# Substitutions in a nanobody against D-alanine–poly(phosphoribitol) ligase subunit 2

The target was bacterial D-alanine–poly(phosphoribitol) ligase subunit 2: MIDEKVLREKLRAYICKELIRDARYPLTDSEGVITGGLMDSFALAELAVYIEKEFGVYVPDADLTVGKMDTLDQMVARVMRE

The starting binder was a 121-residue nanobody: QWQLVESGGGLVQAGGSLRLSCTASGFHVSSGVMGWYRQTAGNEREWVALINIDGIIFYADSVKGRFTISRDNAKNTVYLQMNSLKPEDTAVYYCTAMTVGADDGRIEKYWGQGTPVTVSS

The two are predicted to dock like this:
């Protein structure tokens, strides 16, 4: 069973360290990472690969959209539904 | 060629104010995350203030209420208004731009040359 706090902090750390390349970037739960200029659709696909590898949750391509995966809150909610 | 040019640093008494400017060329300041980092001797650069494409602003706890970041798209310039300066604010201040790299979707960072700020007690 996935612990939501562990999931959130692992996602935050991955995005900051691997995608933003600044582990100290102040990524909040509600900041739009795509609309705010920190990720594009390529990076979102990379994130989906990390989610499946780390948590065993498959995120379908139809869900890899700005409307569904723009914030850390949205990412966590999507992973927790599985 | 992308360039960031800082200005406005200098020597100031504690309690005083400075306004840093960062003018960009080769890209628009509204097209990426803009910000200011600072570096003291022997330490890594640390973010101080950031403004993202949506205009969402972040401040380091040590400067909240004293520093204000702003963006002037017409002048292609980002400012850092620094009020109520303290000796611990002494550092080299770097303008930063963060853009998503076209090759792999990871952030590429660009830095100015830095502008020194010294706050005397």
């Amino acid at each position: 069973m996935i612990d939501e706090k562990v999931l959130r902090e692992k996602l935050r750390a991955y995005i900051c360290k691997e995608l933003i390349r600044d582990a100290r970037y102040p990524l909040t739960d509600s900041e739009g990472v795509i609309t705010g200029g920190l990720m594009d659709s390529f990076a979102l696909a990379e994130l989906a690969v990390y989610i499946e590898k780390e948590f065993g949750v498959y995120v379908p391509d139809a869900d890899l959209t700005v409307g569904k995966m723009d914030t850390l809150d949205q990412m966590v909610a999507r992973v927790m539904r599985e | 060629q992308w360039q960031l040019v800082e200005s406005g640093g200098g020597l100031v008494q504690a309690g005083g104010s400075l306004r840093l400017s960062c003018t960009a060329s080769g890209f628009h300041v509204s097209s990426g995350v803009m910000g200011w980092y600072r570096q003291t001797a022997g330490n890594e650069r640390e973010w101080v203030a950031l403004i993202n494409i949506d205009g969402i602003i972040f401040y380091a706890d040590s400067v909240k209420g004293r520093f204000t970041i702003s963006r002037d798209n017409a002048k292609n310039t980002v400012y850092l208004q620094m009020n109520s300066l303290k000796p611990e604010d002494t550092a080299v201040y770097y303008c930063t731009a963060m853009t998503v790299g076209a090759d792999d979707g990871r952030i590429e960072k660009y830095w100015g040359q830095g502008t020194p700020v010294t706050v005397s007690s």

The site on the target ran from helical Glu18, Leu19 and Ile20 into a loop bearing Arg21, Asp22, Arg24, Tyr25 and Pro26. It continued through Glu31 and the stretch from Thr35 to Asp40, ending at a helix with Phe42, Ala43 and Glu46. All structures and binding outcomes here were computed rather than measured. Each candidate was built on, and compared with, the best design so far, called the baseline.

## 1. L50S

The L50S variant showed far poorer predicted binding and was dropped. In CDR2, Leu50 had rested against the target's Tyr25 and Pro26. The variant could not be placed reliably, but serine was probably too small and polar to cover those rings.

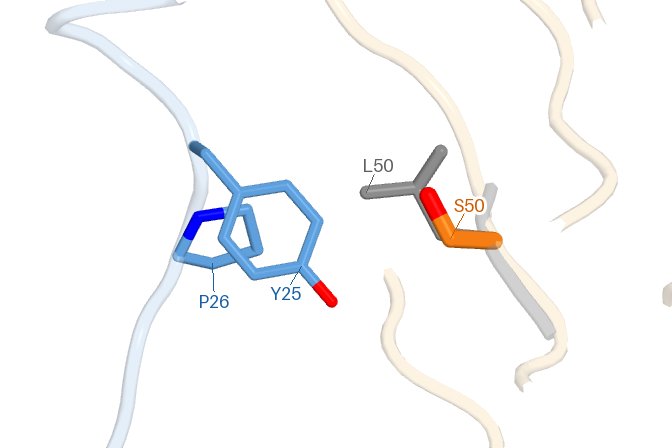
L50S overlaid on the baseline pose, with the old side chain gray, the new one orange, and target Tyr25 and Pro26 blue. These views use one predicted model apiece and draw its polar contacts as dashes; the discussion ignores those that don't recur across predictions.

## 2. G32Y

G32Y, placed in the baseline, shifted predicted binding strongly for the better and was carried forward. Neither residue at this CDR1 position touched the target consistently. Binder Lys109 gained a hydrogen bond to the backbone of target Ile20, while CDR2 lost contacts with target Glu31 and Gly36. These changes did not explain the gain; tyrosine may have steadied the loop.

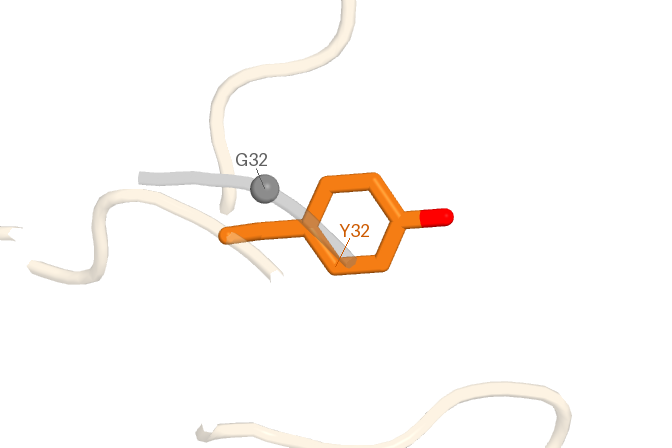
G32Y, with no target residue near enough to draw.

## 3. G105A

After G105A, the binder was predicted to hold the target far more loosely. Gly105 in CDR3 had only grazed target Asp40, Phe42 and Ala43, yet alanine left no dependable pose. Perhaps there was no room for a methyl group, or the loop needed backbone angles that favor glycine.

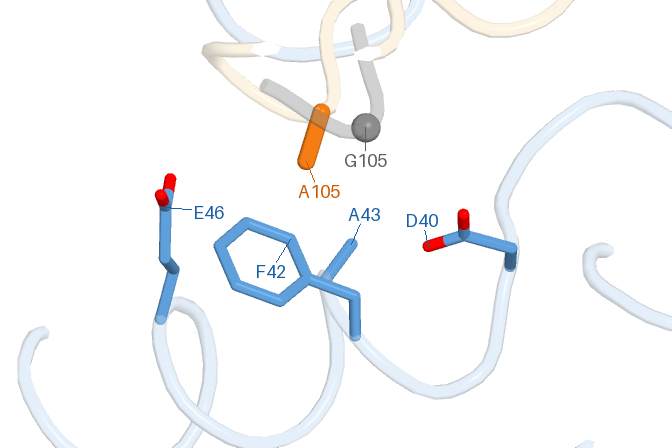
G105A overlaid on the baseline pose, beside target Asp40, Phe42, Ala43 and Glu46.

## 4. D104S

With D104S, modelled binding got worse. Asp104 in CDR3 had formed a salt bridge with target Arg21, whereas serine merely brushed target Glu46. Losing the charge pair was the likely cost.

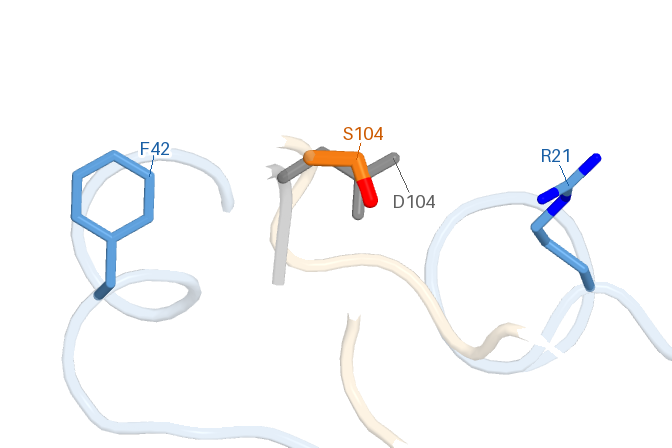
D104S with target Arg21 and Phe42.

## 5. M98W and G105Y

Against the baseline, M98W with G105Y was computed to be far worse. In CDR3, Met98 had lain against target Tyr25, and Gly105 had skimmed the surface around target Phe42. No reliable complex emerged. Either large ring could have crowded the interface, and this candidate could not separate them.

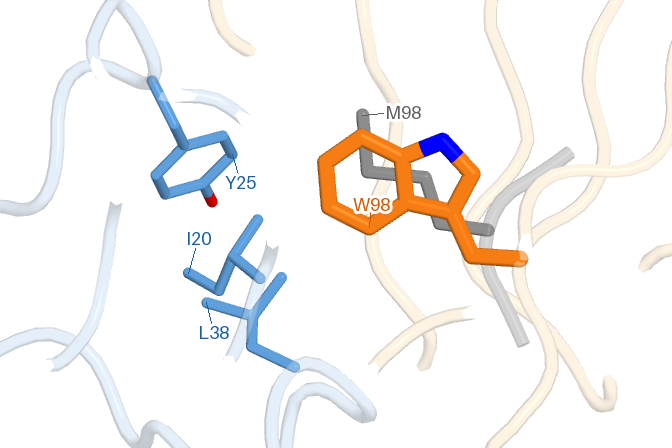
M98W with target Ile20, Tyr25 and Leu38.

## 6. V100N and I107M

The modelling suggested that V100N with I107M severely hindered recognition. Binder Val100 had covered target Leu38, Met39 and Asp40. Binder Ile107 had nestled among target Leu19, Ile20 and Leu38, sharing a backbone hydrogen bond with Leu19. The new pose was uncertain; a polar amide, a more flexible chain, or both may have disturbed this hydrophobic packing.

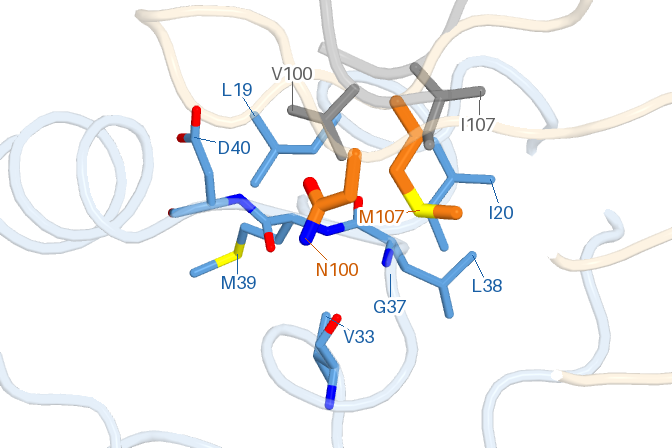
V100N and I107M overlaid on the baseline pose, near target Leu19, Ile20, Leu38, Met39 and Asp40.

## 7. M98W

The M98W single variant showed much poorer predicted binding. Tryptophan kept methionine's contact with target Tyr25 and also reached Ile20 and Leu38. However, binder Val33 lost target Leu38, and binder Leu50 lost target Pro26. The indole seemed to gain its contacts at its neighbors' expense.

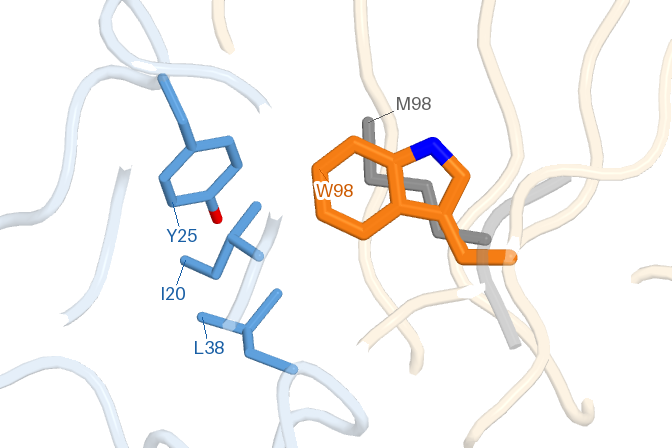
M98W beside target Ile20, Tyr25 and Leu38.

## 8. F58L and R106I

Placing F58L and R106I in the baseline shifted predicted binding sharply for the worse. Phe58 in CDR2 had leaned on target Pro26 and Thr28. Arg106 in CDR3 had stretched along target Leu19 and Arg21, hydrogen-bonding to the Glu18 backbone and pairing with the target's Glu46. Isoleucine's side chain could supply neither polar interaction, but the pose was unresolved and neither substitution could be singled out.

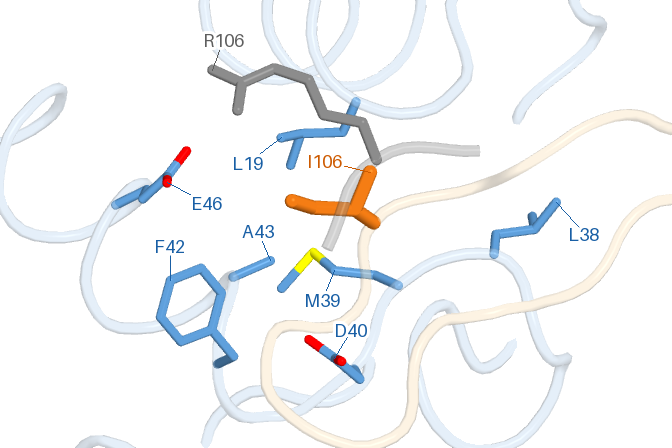
R106I overlaid on the baseline pose, near target Leu19, Asp40, Phe42 and Glu46.

## 9. D104G

After D104G, the binder was expected to hold on much more loosely. The salt bridge from Asp104 to target Arg21 gave way to glancing contacts with the target's Phe42 helix. Binder Asp103 took over the bridge without rescuing the design. Since serine had cost less, glycine may also have made CDR3 too flexible.

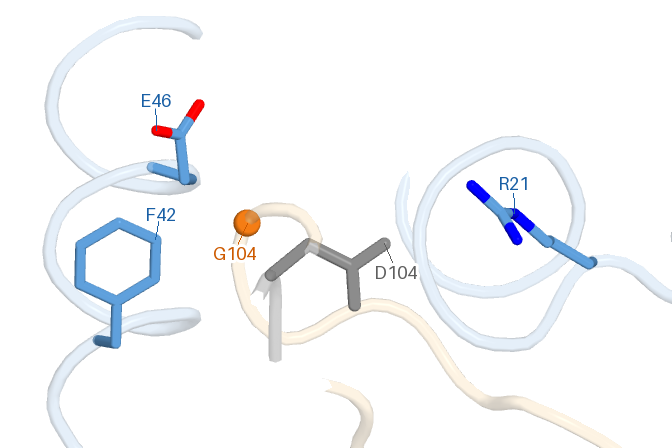
D104G with target Arg21, Phe42 and Glu46.

## 10. R106G

As for R106G, computed binding got far worse. Arginine's hydrogen bond and salt bridge disappeared, and glycine scarcely reached target Leu19 and Arg21. A new backbone hydrogen bond between binder Gly105 and target Asp40 apparently could not compensate.

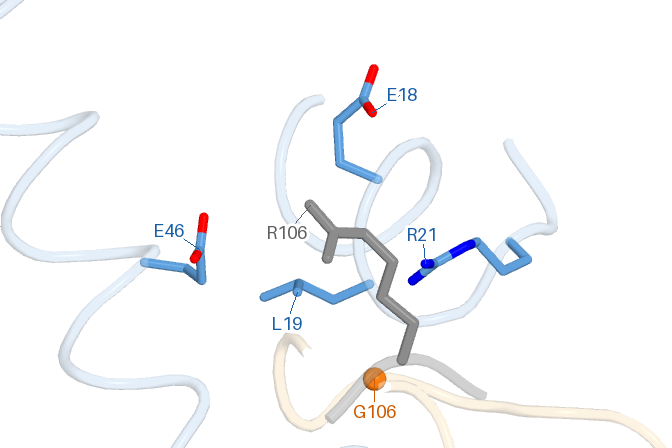
R106G with target Glu18, Leu19, Arg21 and Glu46.

## 11. V33A and F58K

Compared with the baseline, V33A with F58K was predicted to bind better, and both joined G32Y in the new baseline. Binder Lys58 kept phenylalanine's contact with target Pro26, adding a hydrogen bond to its backbone and a salt bridge to target Glu31. In CDR1, Ala33 only grazed target Leu38, where valine had packed, while binder Asn52 and Ile53 regained contacts with target Gly36. Lysine suited the nearby acid, but neither substitution was tested alone.

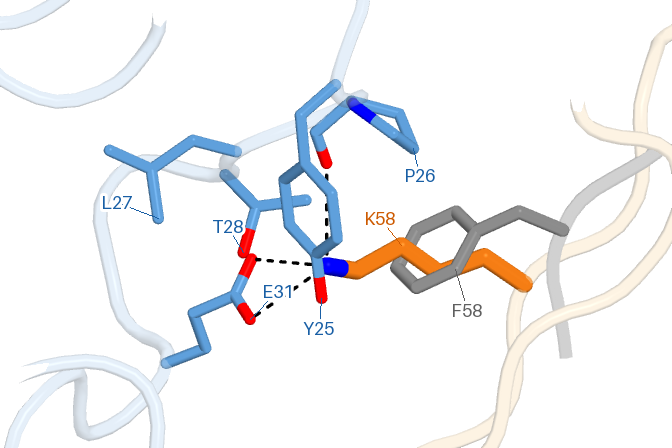
F58K with target Tyr25, Pro26, Leu27, Thr28 and Glu31.

## 12. A102D

The model suggested that A102D hindered recognition, so it was not kept. Ala102 in CDR3 had lightly touched target Phe42; aspartate found no steady partner. Binder Val100 lost target Met39, although other CDR3 contacts formed, so the contacts gave no clear explanation.

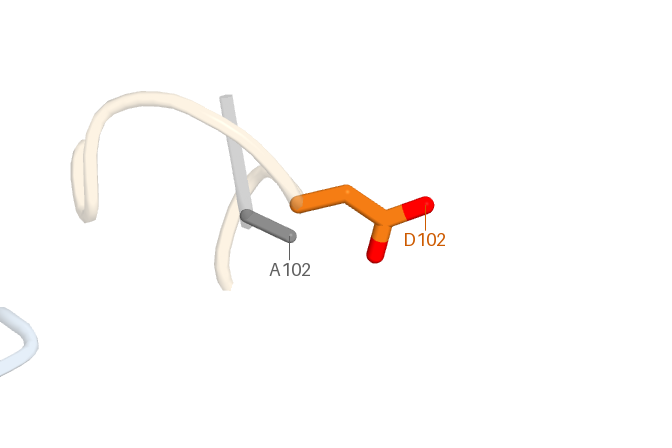
A102D, with no target residue near enough to draw.

## 13. D103Q and R106P

The variant with D103Q and R106P showed far poorer modelled binding. Binder Asp103 had just reached target Phe42, whereas binder Arg106 now held target Glu18 by both a salt bridge and a hydrogen bond to its backbone. No convincing pose remained. Proline could have removed those bonds and distorted CDR3, though a contribution from D103Q could not be excluded.

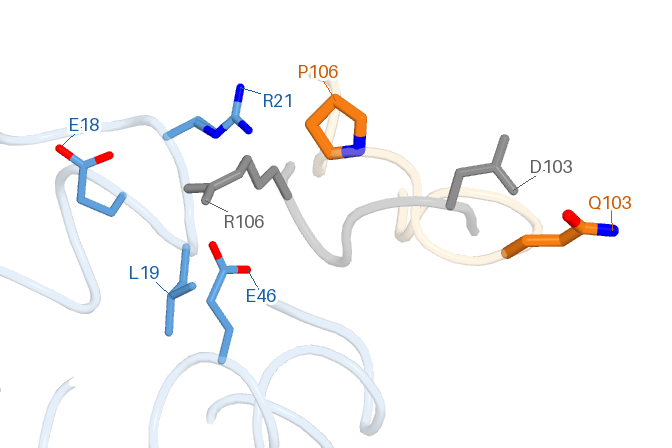
R106P and D103Q with target Glu18, Leu19, Arg21 and Glu46.

## 14. R106H

R106H, placed in the baseline, shifted predicted binding very unfavorably. Histidine still lay against target Leu19 and Arg21 and hydrogen-bonded to target Glu46, but lost the bonds to Glu18. The shorter, mostly neutral ring seemed unable to replace arginine's reach and charge.

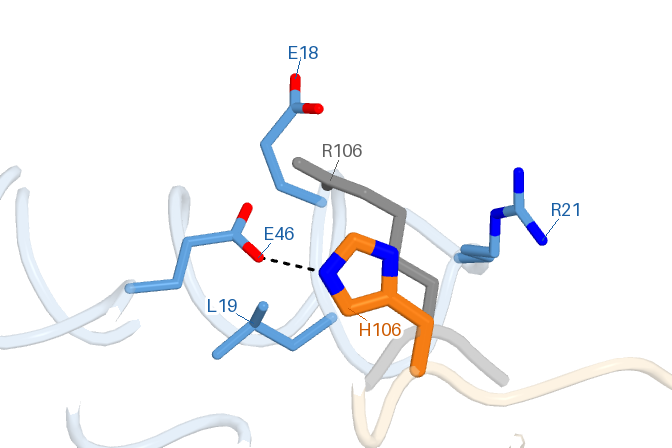
R106H with target Glu18, Leu19, Arg21 and Glu46.

## 15. K58I

After K58I, the binder's predicted hold was far looser. Lys58 had engaged target Pro26 and Glu31, and isoleucine gave no trustworthy pose. Lost charge was probably only part of the reason, since phenylalanine had supported a defined complex. A branched aliphatic chain may also have fitted poorly against the proline.

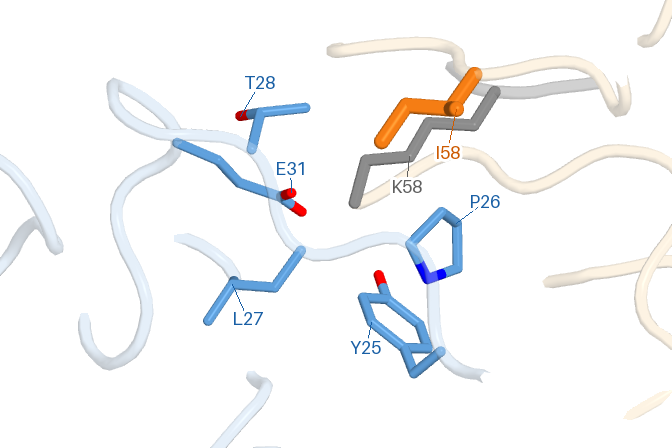
K58I with target Tyr25, Pro26, Leu27, Thr28 and Glu31.

## 16. K58L and D103L

With K58L and D103L, computed binding got much worse. Leu58 could not reproduce lysine's polar bonds to target Pro26 and Glu31, and Leu103 removed a CDR3 charge near target Phe42. The binder's placement was uncertain, as was each substitution's share of the loss.

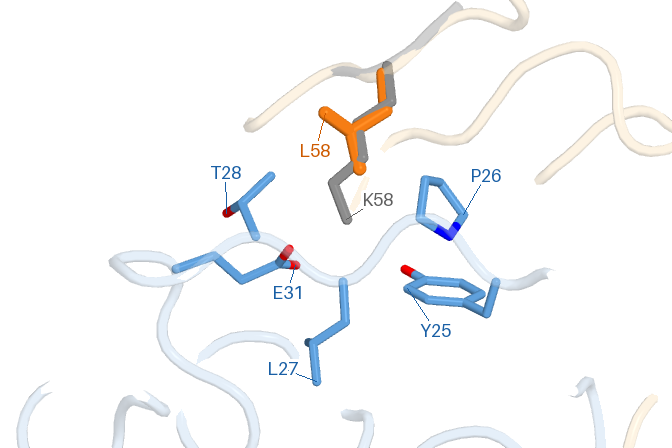
K58L overlaid on the baseline pose, near target Tyr25, Pro26, Thr28 and Glu31.

## 17. I107W

Against the baseline, I107W was predicted to be far worse. Binder Ile107 had fitted among target Leu19, Ile20 and Leu38, and tryptophan yielded no well-defined complex. The indole was probably too bulky to sit there while preserving the backbone hydrogen bond to Leu19.

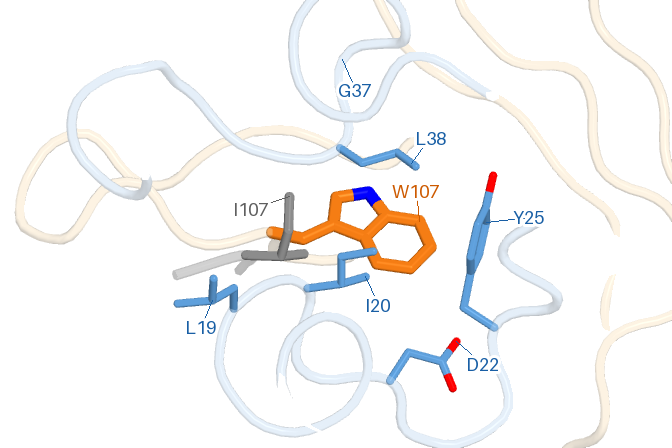
I107W with target Leu19, Ile20, Asp22, Tyr25, Gly37 and Leu38.

## 18. R106Y

The modelling suggested that R106Y greatly hindered recognition. Tyrosine retained the packing against target Leu19 and Arg21 but lost arginine's bonds to target Glu18. As with histidine, covering the surface appeared insufficient without a long, positively charged side chain.

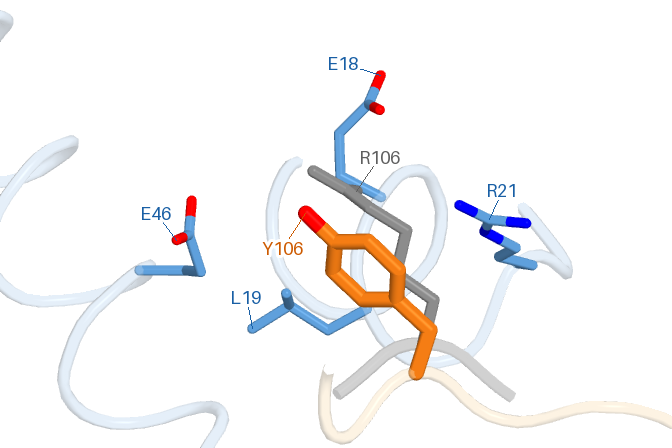
R106Y with target Glu18, Leu19, Arg21 and Glu46.

## The resulting design and the target's preferences

The best design was candidate 11, which carried G32Y, V33A and F58K and was predicted to bind far better than the start.

Its sequence was: QWQLVESGGGLVQAGGSLRLSCTASGFHVSSYAMGWYRQTAGNEREWVALINIDGIIKYADSVKGRFTISRDNAKNTVYLQMNSLKPEDTAVYYCTAMTVGADDGRIEKYWGQGTPVTVSS

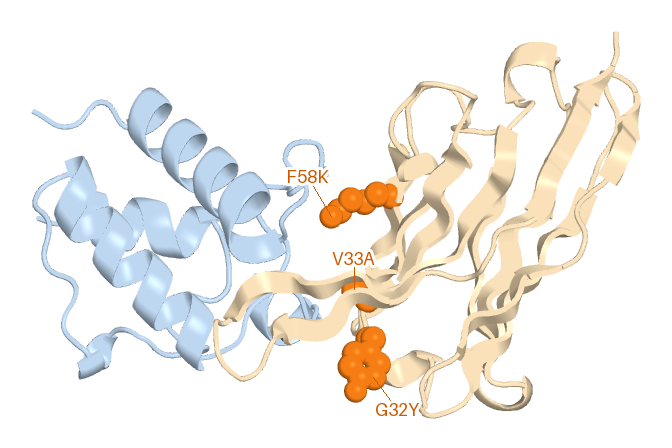
The whole final complex, with the target pale blue, the binder pale orange, and side chains that differ from the start as orange spheres.

The predictions favored medium-sized hydrophobic side chains over the target's Leu19, Ile20, Tyr25, Pro26, Leu38 and Met39. Binder Leu50, Met98 and Ile107 supplied these, along with Val100, which was changed only in a pair. Around them, the predictions favored positive charges facing target acids: Arg106 toward Glu18, and Lys58, introduced together with Ala33, toward Glu31. Binder Tyr37 and Lys109 held target Asp22, and binder Glu44, Arg45 and Trp47 held target Arg24, though none of these was varied.

Binder residues with little contact in the final complex also mattered: the models preferred tyrosine at 32, alanine at 102, aspartate at 104 and glycine at 105. They argued against tryptophan at 98 or 107, a small polar residue at 50, a branched aliphatic one at 58, and every replacement tried for Arg106.